# Redesigning a nanobody against a Pedobacter AraC-type domain

A phenylalanine on a strand, with an isoleucine and a leucine for company, gave this site a hydrophobic patch among many polar and positively charged residues. The target was an AraC-type arabinose-binding/dimerisation domain-containing protein from Pedobacter, possibly just one domain of it.

Target sequence: MEEKHNNATQRRPEGARPLDAPMIPVDIPKYIAQLQEEDAYQKNGKNAITVFKSDHLTITIIALKEGQEFHPGQSDETAIMSLQVIKGYLVFESVGSVLEISEGSLVTLHHELAFKARATADSVYLLTLFR

Starting nanobody: QVQLVESGGGSVQAGGSLRLSCAASGTTLSNANLGWFRQAPGKEREGVAALDPAEGYTYYADSVKGRFTVSLDNAKNTVYLQMNSLKPEDTALYYCAADLLGIVTLPYEDDFDYWGQGTQVTVSA

Modelled complex:
């Protein structure tokens, strides 16, 4: 298989990491600490880091301050995603429904559905995208 | 399928200008985080510019700040990189990239989901 790796950069000097290899241990607590210390989180209230990225699977850790949100741009690509609350709280909104997802729980959805994810407390999420 | 296609590369004398285009199909870019990256021979790929059109945020690498401008034309679903006062060190293969979830806030990371094929920019002294 062809392995993939990210390198450190000026804005993320601790950014060197494998992205795709036969086996990658992911130290989630370490990445959470990193995300919350970086300027993106401190200044903008949100930050993210992709910790696995293959042709079909992407895994991203997301840190949001209370009140921050994200919602994807429209796409005609079929995908399935999982959004797990590692810390904090998630309000997940889709047409006609509002779900409240507590720490430790997750929501799954087909990507072509419109949605909005909102942190109602300082939160950390694990996003897994399969396409 | 989602596709990004760059155009507008070429050869130019130092001090000249070029405008790169990146047209998207299969998605809309208005809620995406958008980036321009470049890779010179023998060097690591580096982030050049980024745009979050929903929040109005832009980013430029120090080496290009004041010379390059990123923008989005929503009607054409196309992101642009206007490059002025070009220098020989700007010679590189330039890529556009998109994070369709609008989460990636650091343009130096290869966390973007979709990438174009690249367009070559060559700046002669």
């Amino acid at each position: 298989m062809e392995e993939k790796h990210n390198n450190a950069t000026q804005r993320r000097p601790e950014g060197a990491r494998p992205l795709d290899a036969p086996m990658i241990p992911v130290d989630i607590p370490k990445y959470i600490a990193q995300l919350q210390e970086e300027d993106a989180y401190q200044k903008n209230g949100k930050n993210a880091i992709t910790v696995f990225k293959s042709d079909h699977l992407t895994i991203t850790i997301i840190a949001l301050k209370e009140g921050q949100e994200f919602h994807p741009g429209q796409s005609d690509e079929t995908a399935i995603m999982s959004l797990q609350v590692i810390k904090g709280y998630l309000v997940f909104e889709s047409v006609g429904s509002v779900l409240e997802i507590s720490e430790g729980s997750l929501v799954t959805l087909h990507h072509e559905l419109a949605f909005k994810a909102r942190a109602t407390a300082d939160s950390v999420y694990l996003l897994t995208l399969f396409r | 399928q989602v596709q990004l296609v760059e155009s507008g590369g070429g050869s130019v004398q130092a001090g000249g200008s070029l405008r790169l285009s990146c047209a998207a199909s299969g998605t809309t870019l208005s809620n995406a985080n958008l980036g321009w990256f470049r890779q010179a021979p023998g060097k690591e790929r580096e982030g050049v510019a980024a745009l979050d059109p929903a929040e109005g945020y832009t980013y430029y690498a120090d080496s290009v700040k004041g010379r390059f401008t990123v923008s989005l034309d929503n009607a054409k679903n196309t992101v642009y990189l206007q490059m002025n006062s070009l220098k020989p060190e700007d010679t590189a293969l330039y890529y556009c990239a998109a994070d369709l979830l609008g989460i990636v806030t650091l343009p130096y990371e290869d966390d973007f989901d979709y990438w174009g094929q690249g367009t070559q920019v060559t700046v002669s002294a």

Numbering runs sequentially along each chain, without an antibody scheme. Every structure and binding outcome here was predicted by computer, and none was measured.

The nanobody made most of its contacts through CDR3, its third binding loop, with help from CDR1 and CDR2. A script made replacements in the best design so far, which we will call the template.

1. We begin with T27L in CDR1 and Y114L in CDR3. The threonine had hydrogen-bonded to the backbone of target Q74, while the tyrosine lay against target E77 and hydrogen-bonded to it. The design ranked worse than the template. It had no reliable pose, but leucine lacks a hydroxyl, so losing either hydrogen bond was a plausible cause.

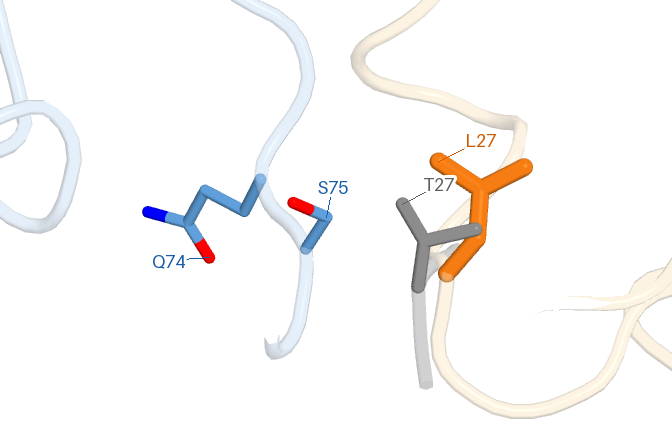
T27L beside target Q74 and S75, with the old side chain gray, the new one orange and target residues blue. Throughout, dashed lines are the polar contacts of just the one model drawn; the text follows the consensus of the predictions, so the two can differ.

2. Next came N31S in CDR1 and Y108R in CDR3. The asparagine had brushed target H71, P72 and G73, and the tyrosine rested on target T9 and R11. This pair was predicted to bind more weakly. The nanobody could not be placed with confidence, leaving no contacts to show which replacement was responsible.

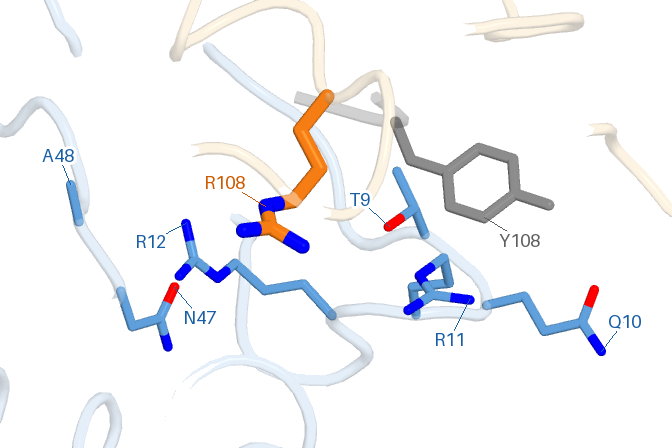
Y108R, laid onto the template's pose, with target T9, R11, R12 and N47.

3. D113N and Y114N changed neighbours in CDR3. The aspartate had formed salt bridges with target K53 and R131, and the tyrosine had held target E77. The design underperformed in silico, and its pose was uncertain. Both designs lacking binder Y114 had now fallen behind, hinting that the tyrosine mattered, although neither changed it alone.

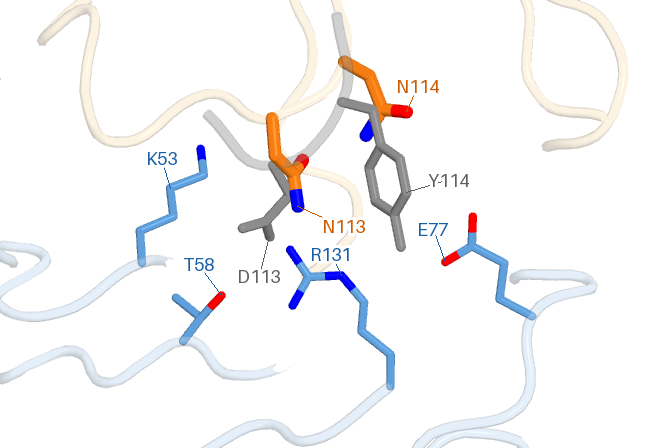
D113N and Y114N with target K53, E77 and R131.

4. Y59F removed a hydroxyl from a CDR2 ring lying against target R11, while D113S removed the charge that paired with target K53 and R131. The design ranked about the same, and the template stayed. The phenylalanine kept the ring contact, and the serine only grazed target K53. Elsewhere, binder D52 gained a salt bridge to target K46, and binder D110 met target N6. Either the lost bridges were dispensable or these gains offset them.

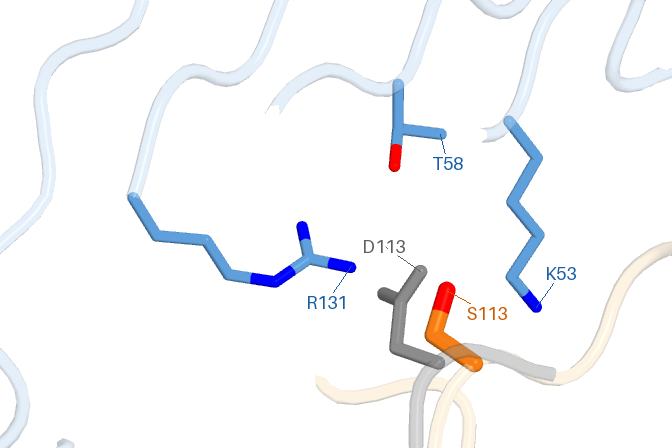
D113S with target K53, T58 and R131.

5. N31D added a charge where the binder had lightly touched target H71 to G73, and G102Y put a ring on a CDR3 glycine that just reached target K46. Together they were predicted to be damaging. No dependable pose emerged. Tyrosine may have needed more room than the loop allowed, though the new charge could equally have been at fault.

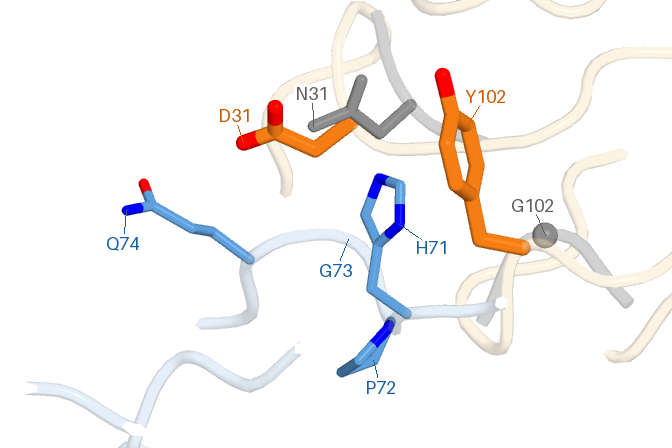
N31D and G102Y with target H71, P72, G73 and Q74.

6. G26N and T28S both fell in CDR1. The glycine had shared a backbone hydrogen bond with target D76, and the threonine had skimmed target G73 and Q74. The pair was predicted to be tolerated, ranking about level, and was not kept. Neither new residue held a lasting contact, and binder Y114 lost its hydrogen bond to target E77. A new backbone bond between binder L101 and target H71 may have compensated.

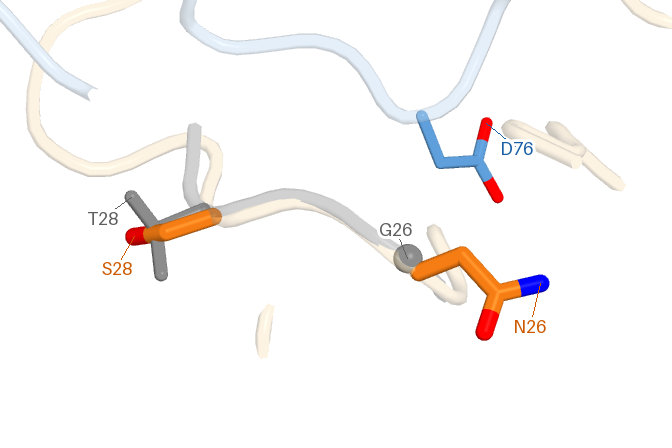
G26N and T28S near target D76, with the old binder laid onto the new pose.

7. Y57S replaced a CDR2 tyrosine with no consistent target contact, and L106Q replaced a CDR3 leucine lying against target R11 and A40. This design ranked higher and became the template. The serine still made no regular contact, the glutamine kept only target A40, and binder D52 gained a salt bridge to target K46. A polar side chain may have suited the surroundings better than leucine, but the contacts offered no clear explanation.

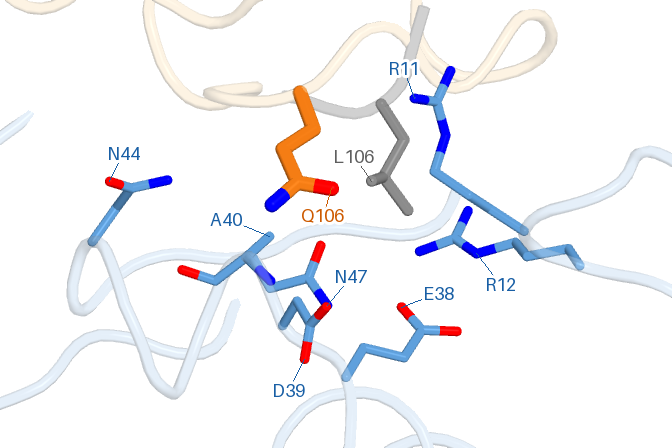
L106Q with target R11, R12, E38 and A40.

8. G102M and D113W each added bulk to CDR3. In the new template, the glycine's backbone hydrogen-bonded to target K46, and the aspartate paired with target K53. The design ranked far worse and gave no trustworthy pose. Since serine at binder position 113 had been tolerated, crowding or lost glycine flexibility seemed likelier causes than the missing charge.

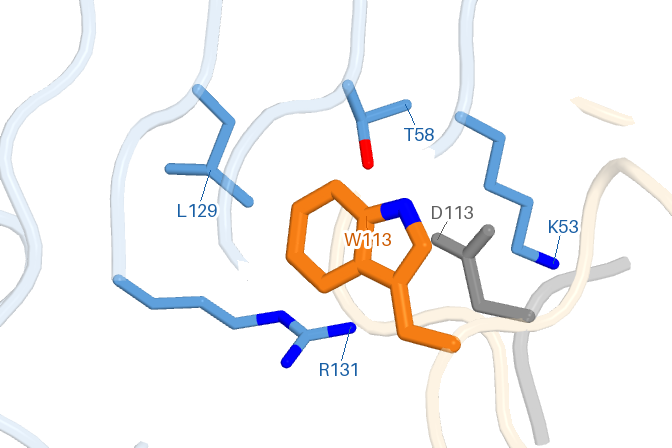
D113W with target K53, L129 and R131.

9. D52R reversed the CDR2 charge that had paired with target K46. Alongside it, D111E lengthened a CDR3 acid that bridged to target R12 and hydrogen-bonded to the backbone of target T50. The design outperformed the template in silico and took its place. The glutamate reached both R12 and R17 of the target, lay against I49 and T50, and bonded to the side chain and backbone of T50. Binder I103 also gained contact with target K46 and N47. These gains may have outweighed placing the new arginine near the like charge of target K46.

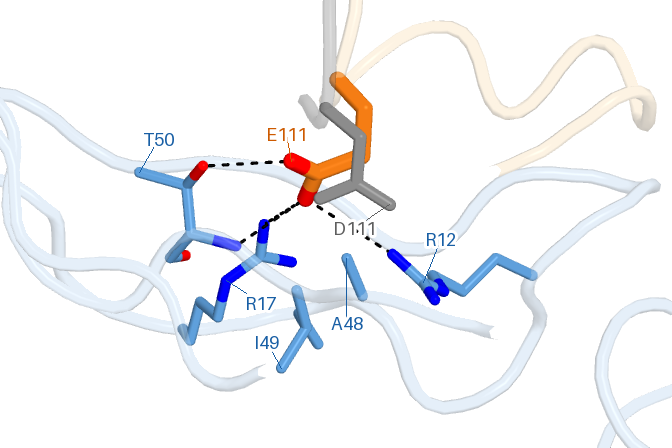
D111E with target R12, R17, I49 and T50.

10. Y108R returned, now with the reversion E111D. The tyrosine had rested on target R11, R12 and A40, bonding to the backbone of A40, and the glutamate held the contacts just described. Predicted to bind more tightly, this became the template. The aspartate kept only a hydrogen bond to target T50. The arginine lay against target R12 despite their like charges, formed a salt bridge with target E38, and hydrogen-bonded to target N47 and the A48 backbone. Those links may have helped, but design 2 suggested that any benefit depended on the accompanying residues.

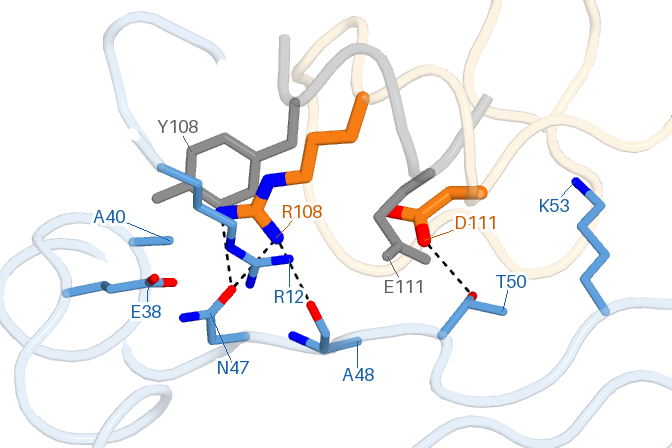
Y108R and E111D with target R12, E38, N47, A48 and T50.

11. V104I enlarged a CDR3 valine touching target K46, and R108E reversed the charge beside target R12 and E38. This design ranked lower. The isoleucine met target A48, while the glutamate bridged to target R12 and R17 and hydrogen-bonded to target N6. However, binder L101 lost target T60 and I62, and binder L100 no longer lay against target G73. Better charge pairing apparently could not repay the lost packing.

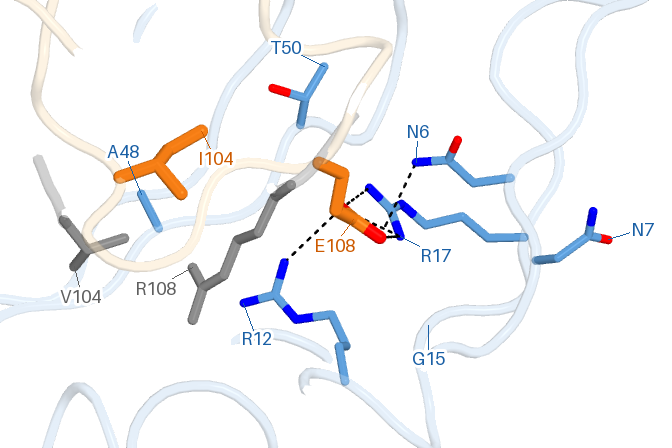
R108E and V104I with target N6, R12, R17 and A48.

12. L100M and D110L followed, both in CDR3. Binder L100 had lain against target G73 and shared a backbone hydrogen bond with it. The aspartate had touched target N6 and L19, bridged to target R17, and bonded through its backbone to target K53. Predicted binding was far weaker. Both new residues kept these contacts except the salt bridge, while binder L101 lost target I62. The missing charge, the loosened packing or both could have been responsible.

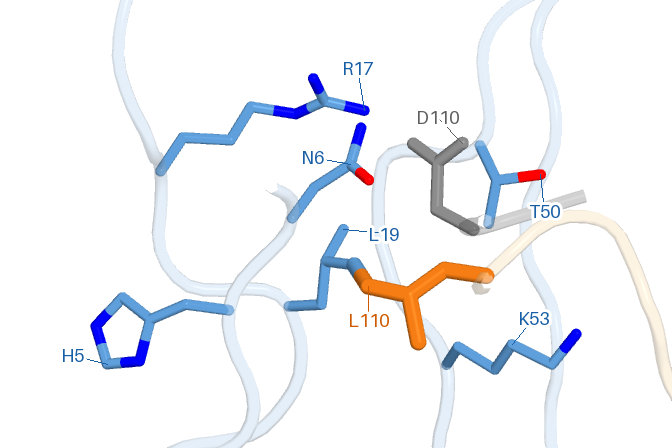
D110L with target N6, R17, L19 and K53.

13. L100I moved a branch closer to the backbone at the contact with target G73, and V104A trimmed the valine resting on target K46. The pair was predicted to be severely damaging. The pose shifted, the backbone bond to target G73 disappeared, and the alanine found no stable partner. Binder L101 again lost target T60 and I62, suggesting that one or both replacements had unseated this stretch of CDR3.

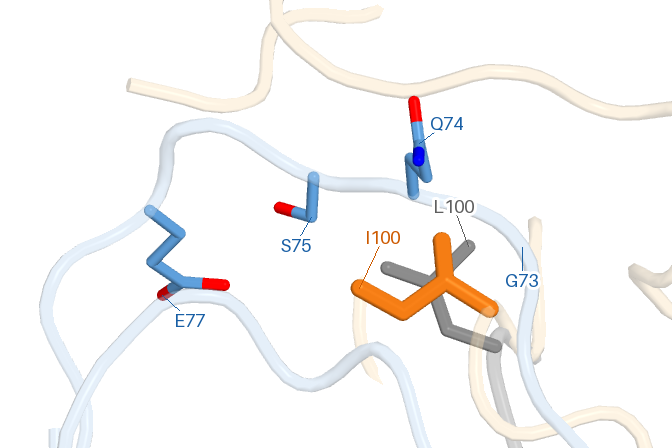
L100I with target G73, Q74, S75 and E77.

14. R52K exchanged an arginine that by now only brushed target H71, and L100Y put a ring in place of the leucine at target G73. In silico, the design underperformed. The tyrosine kept the backbone bond and spread onto target Q74, S75 and H111, while the lysine had no persistent contact. Binder Y59 lost target R11 and binder D110 lost target L19, so the wider local contact may have come at a cost elsewhere.

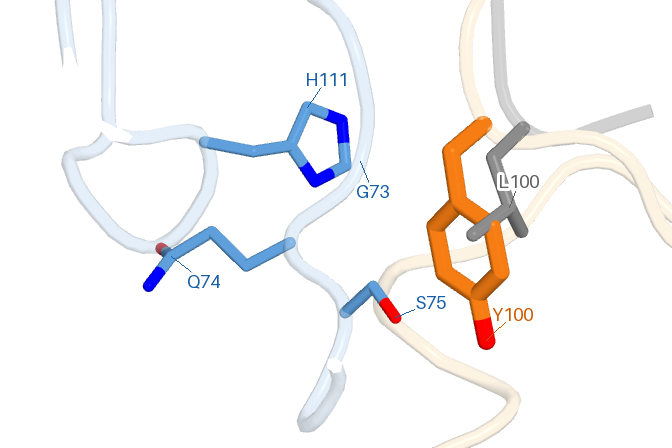
L100Y with target G73, Q74, S75 and H111.

15. G26N and L100H changed residues whose backbones had bonded to those of target D76 and G73, respectively. The design ranked far lower. The histidine kept its bond and reached target S75 and L129, but the pose moved, and CDR1 lost its bonds to target D76 and Q74. Because G26N had been tolerated in design 6, suspicion fell on the histidine or the combination.

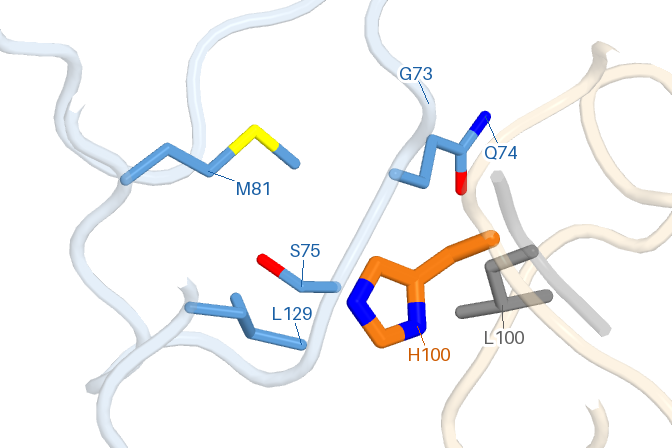
L100H with target G73, S75 and L129.

16. D110E lengthened the acid beside target N6, R17 and L19, while D113V removed the salt bridges to target K53 and R131. The pair was predicted to be advantageous and was carried forward. The glutamate kept the aspartate's contacts, added a hydrogen bond to target N6 and reached target T50. The valine lay against target R131, and binder T28 gained a backbone bond to target Q74. The acid's longer reach may have helped, even though binder R108 lost its links to target E38 and N47.

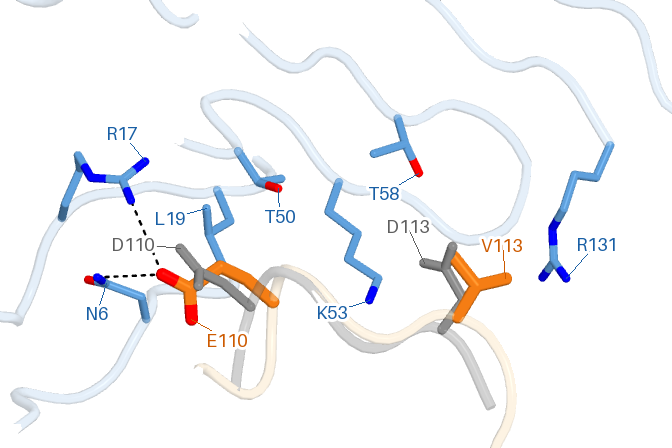
D110E and D113V with target N6, R17, L19, T50, K53 and R131.

17. L101T shortened the leucine seated on target T60, I62, F70 and L127, and R108L removed the positive charge beside target R12. The design was predicted to bind far more weakly. The threonine only skimmed the patch, the new leucine met target T9, and CDR1 lost backbone bonds to target D76 and Q74. A small polar residue probably covered the hydrophobic surface poorly, though R108L may have contributed.

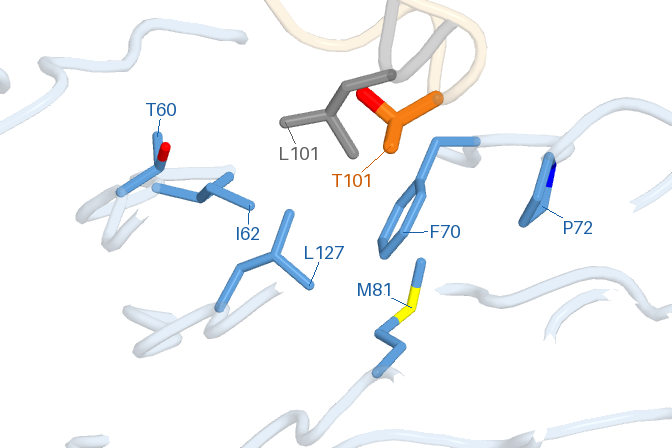
L101T with target T60, I62, F70 and L127.

The best overall was design 16, which carried D52R, Y57S, L106Q, Y108R, D110E and D113V. It ranked far better than the starting nanobody, and its interface was predicted with moderate confidence.

Final nanobody: QVQLVESGGGSVQAGGSLRLSCAASGTTLSNANLGWFRQAPGKEREGVAALRPAEGSTYYADSVKGRFTVSLDNAKNTVYLQMNSLKPEDTALYYCAADLLGIVTQPREEDFVYWGQGTQVTVSA

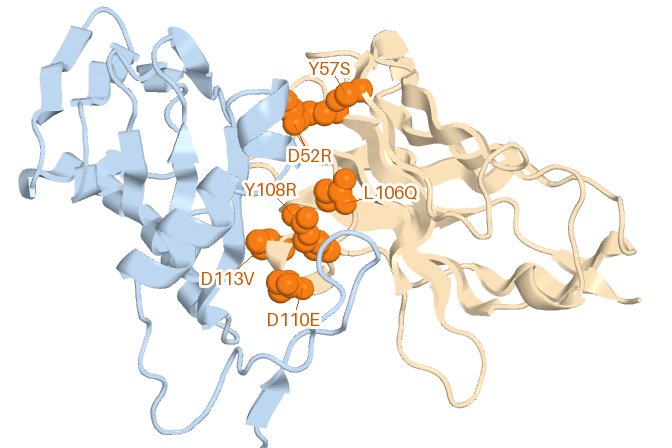
The whole final complex, with the target pale blue, the binder pale orange and side chains that differ from the start as orange spheres.

So what did this target want? Replacements always came in pairs, so single-position lessons remain inferences. The predictions favored hydrophobic side chains at binder L101 and I103, covering target F70 and its neighbours. Around them, they favored leucine at 100, with its backbone bonded to target G73, glycine at 102 and valine at 104.

On the polar surface, they favored an acid at binder 110 facing target R17, with glutamate in the best design, and an acid at 111 bonding to target T50. Arginine at binder 108 suited the later templates, and binder 113 needed no charge, with valine resting on target R131. The best design also kept binder Y114 on target E77 and the CDR1 hydrogen bonds to the backbones of target Q74 and D76.

The predictions argued against reshaping binder 100, adding bulk at 102, making 101 small and polar, or removing the charge at 110. Above all, they favored keeping binder L101 seated: every design that drew it away from target I62 ranked lower, even when new salt bridges formed elsewhere.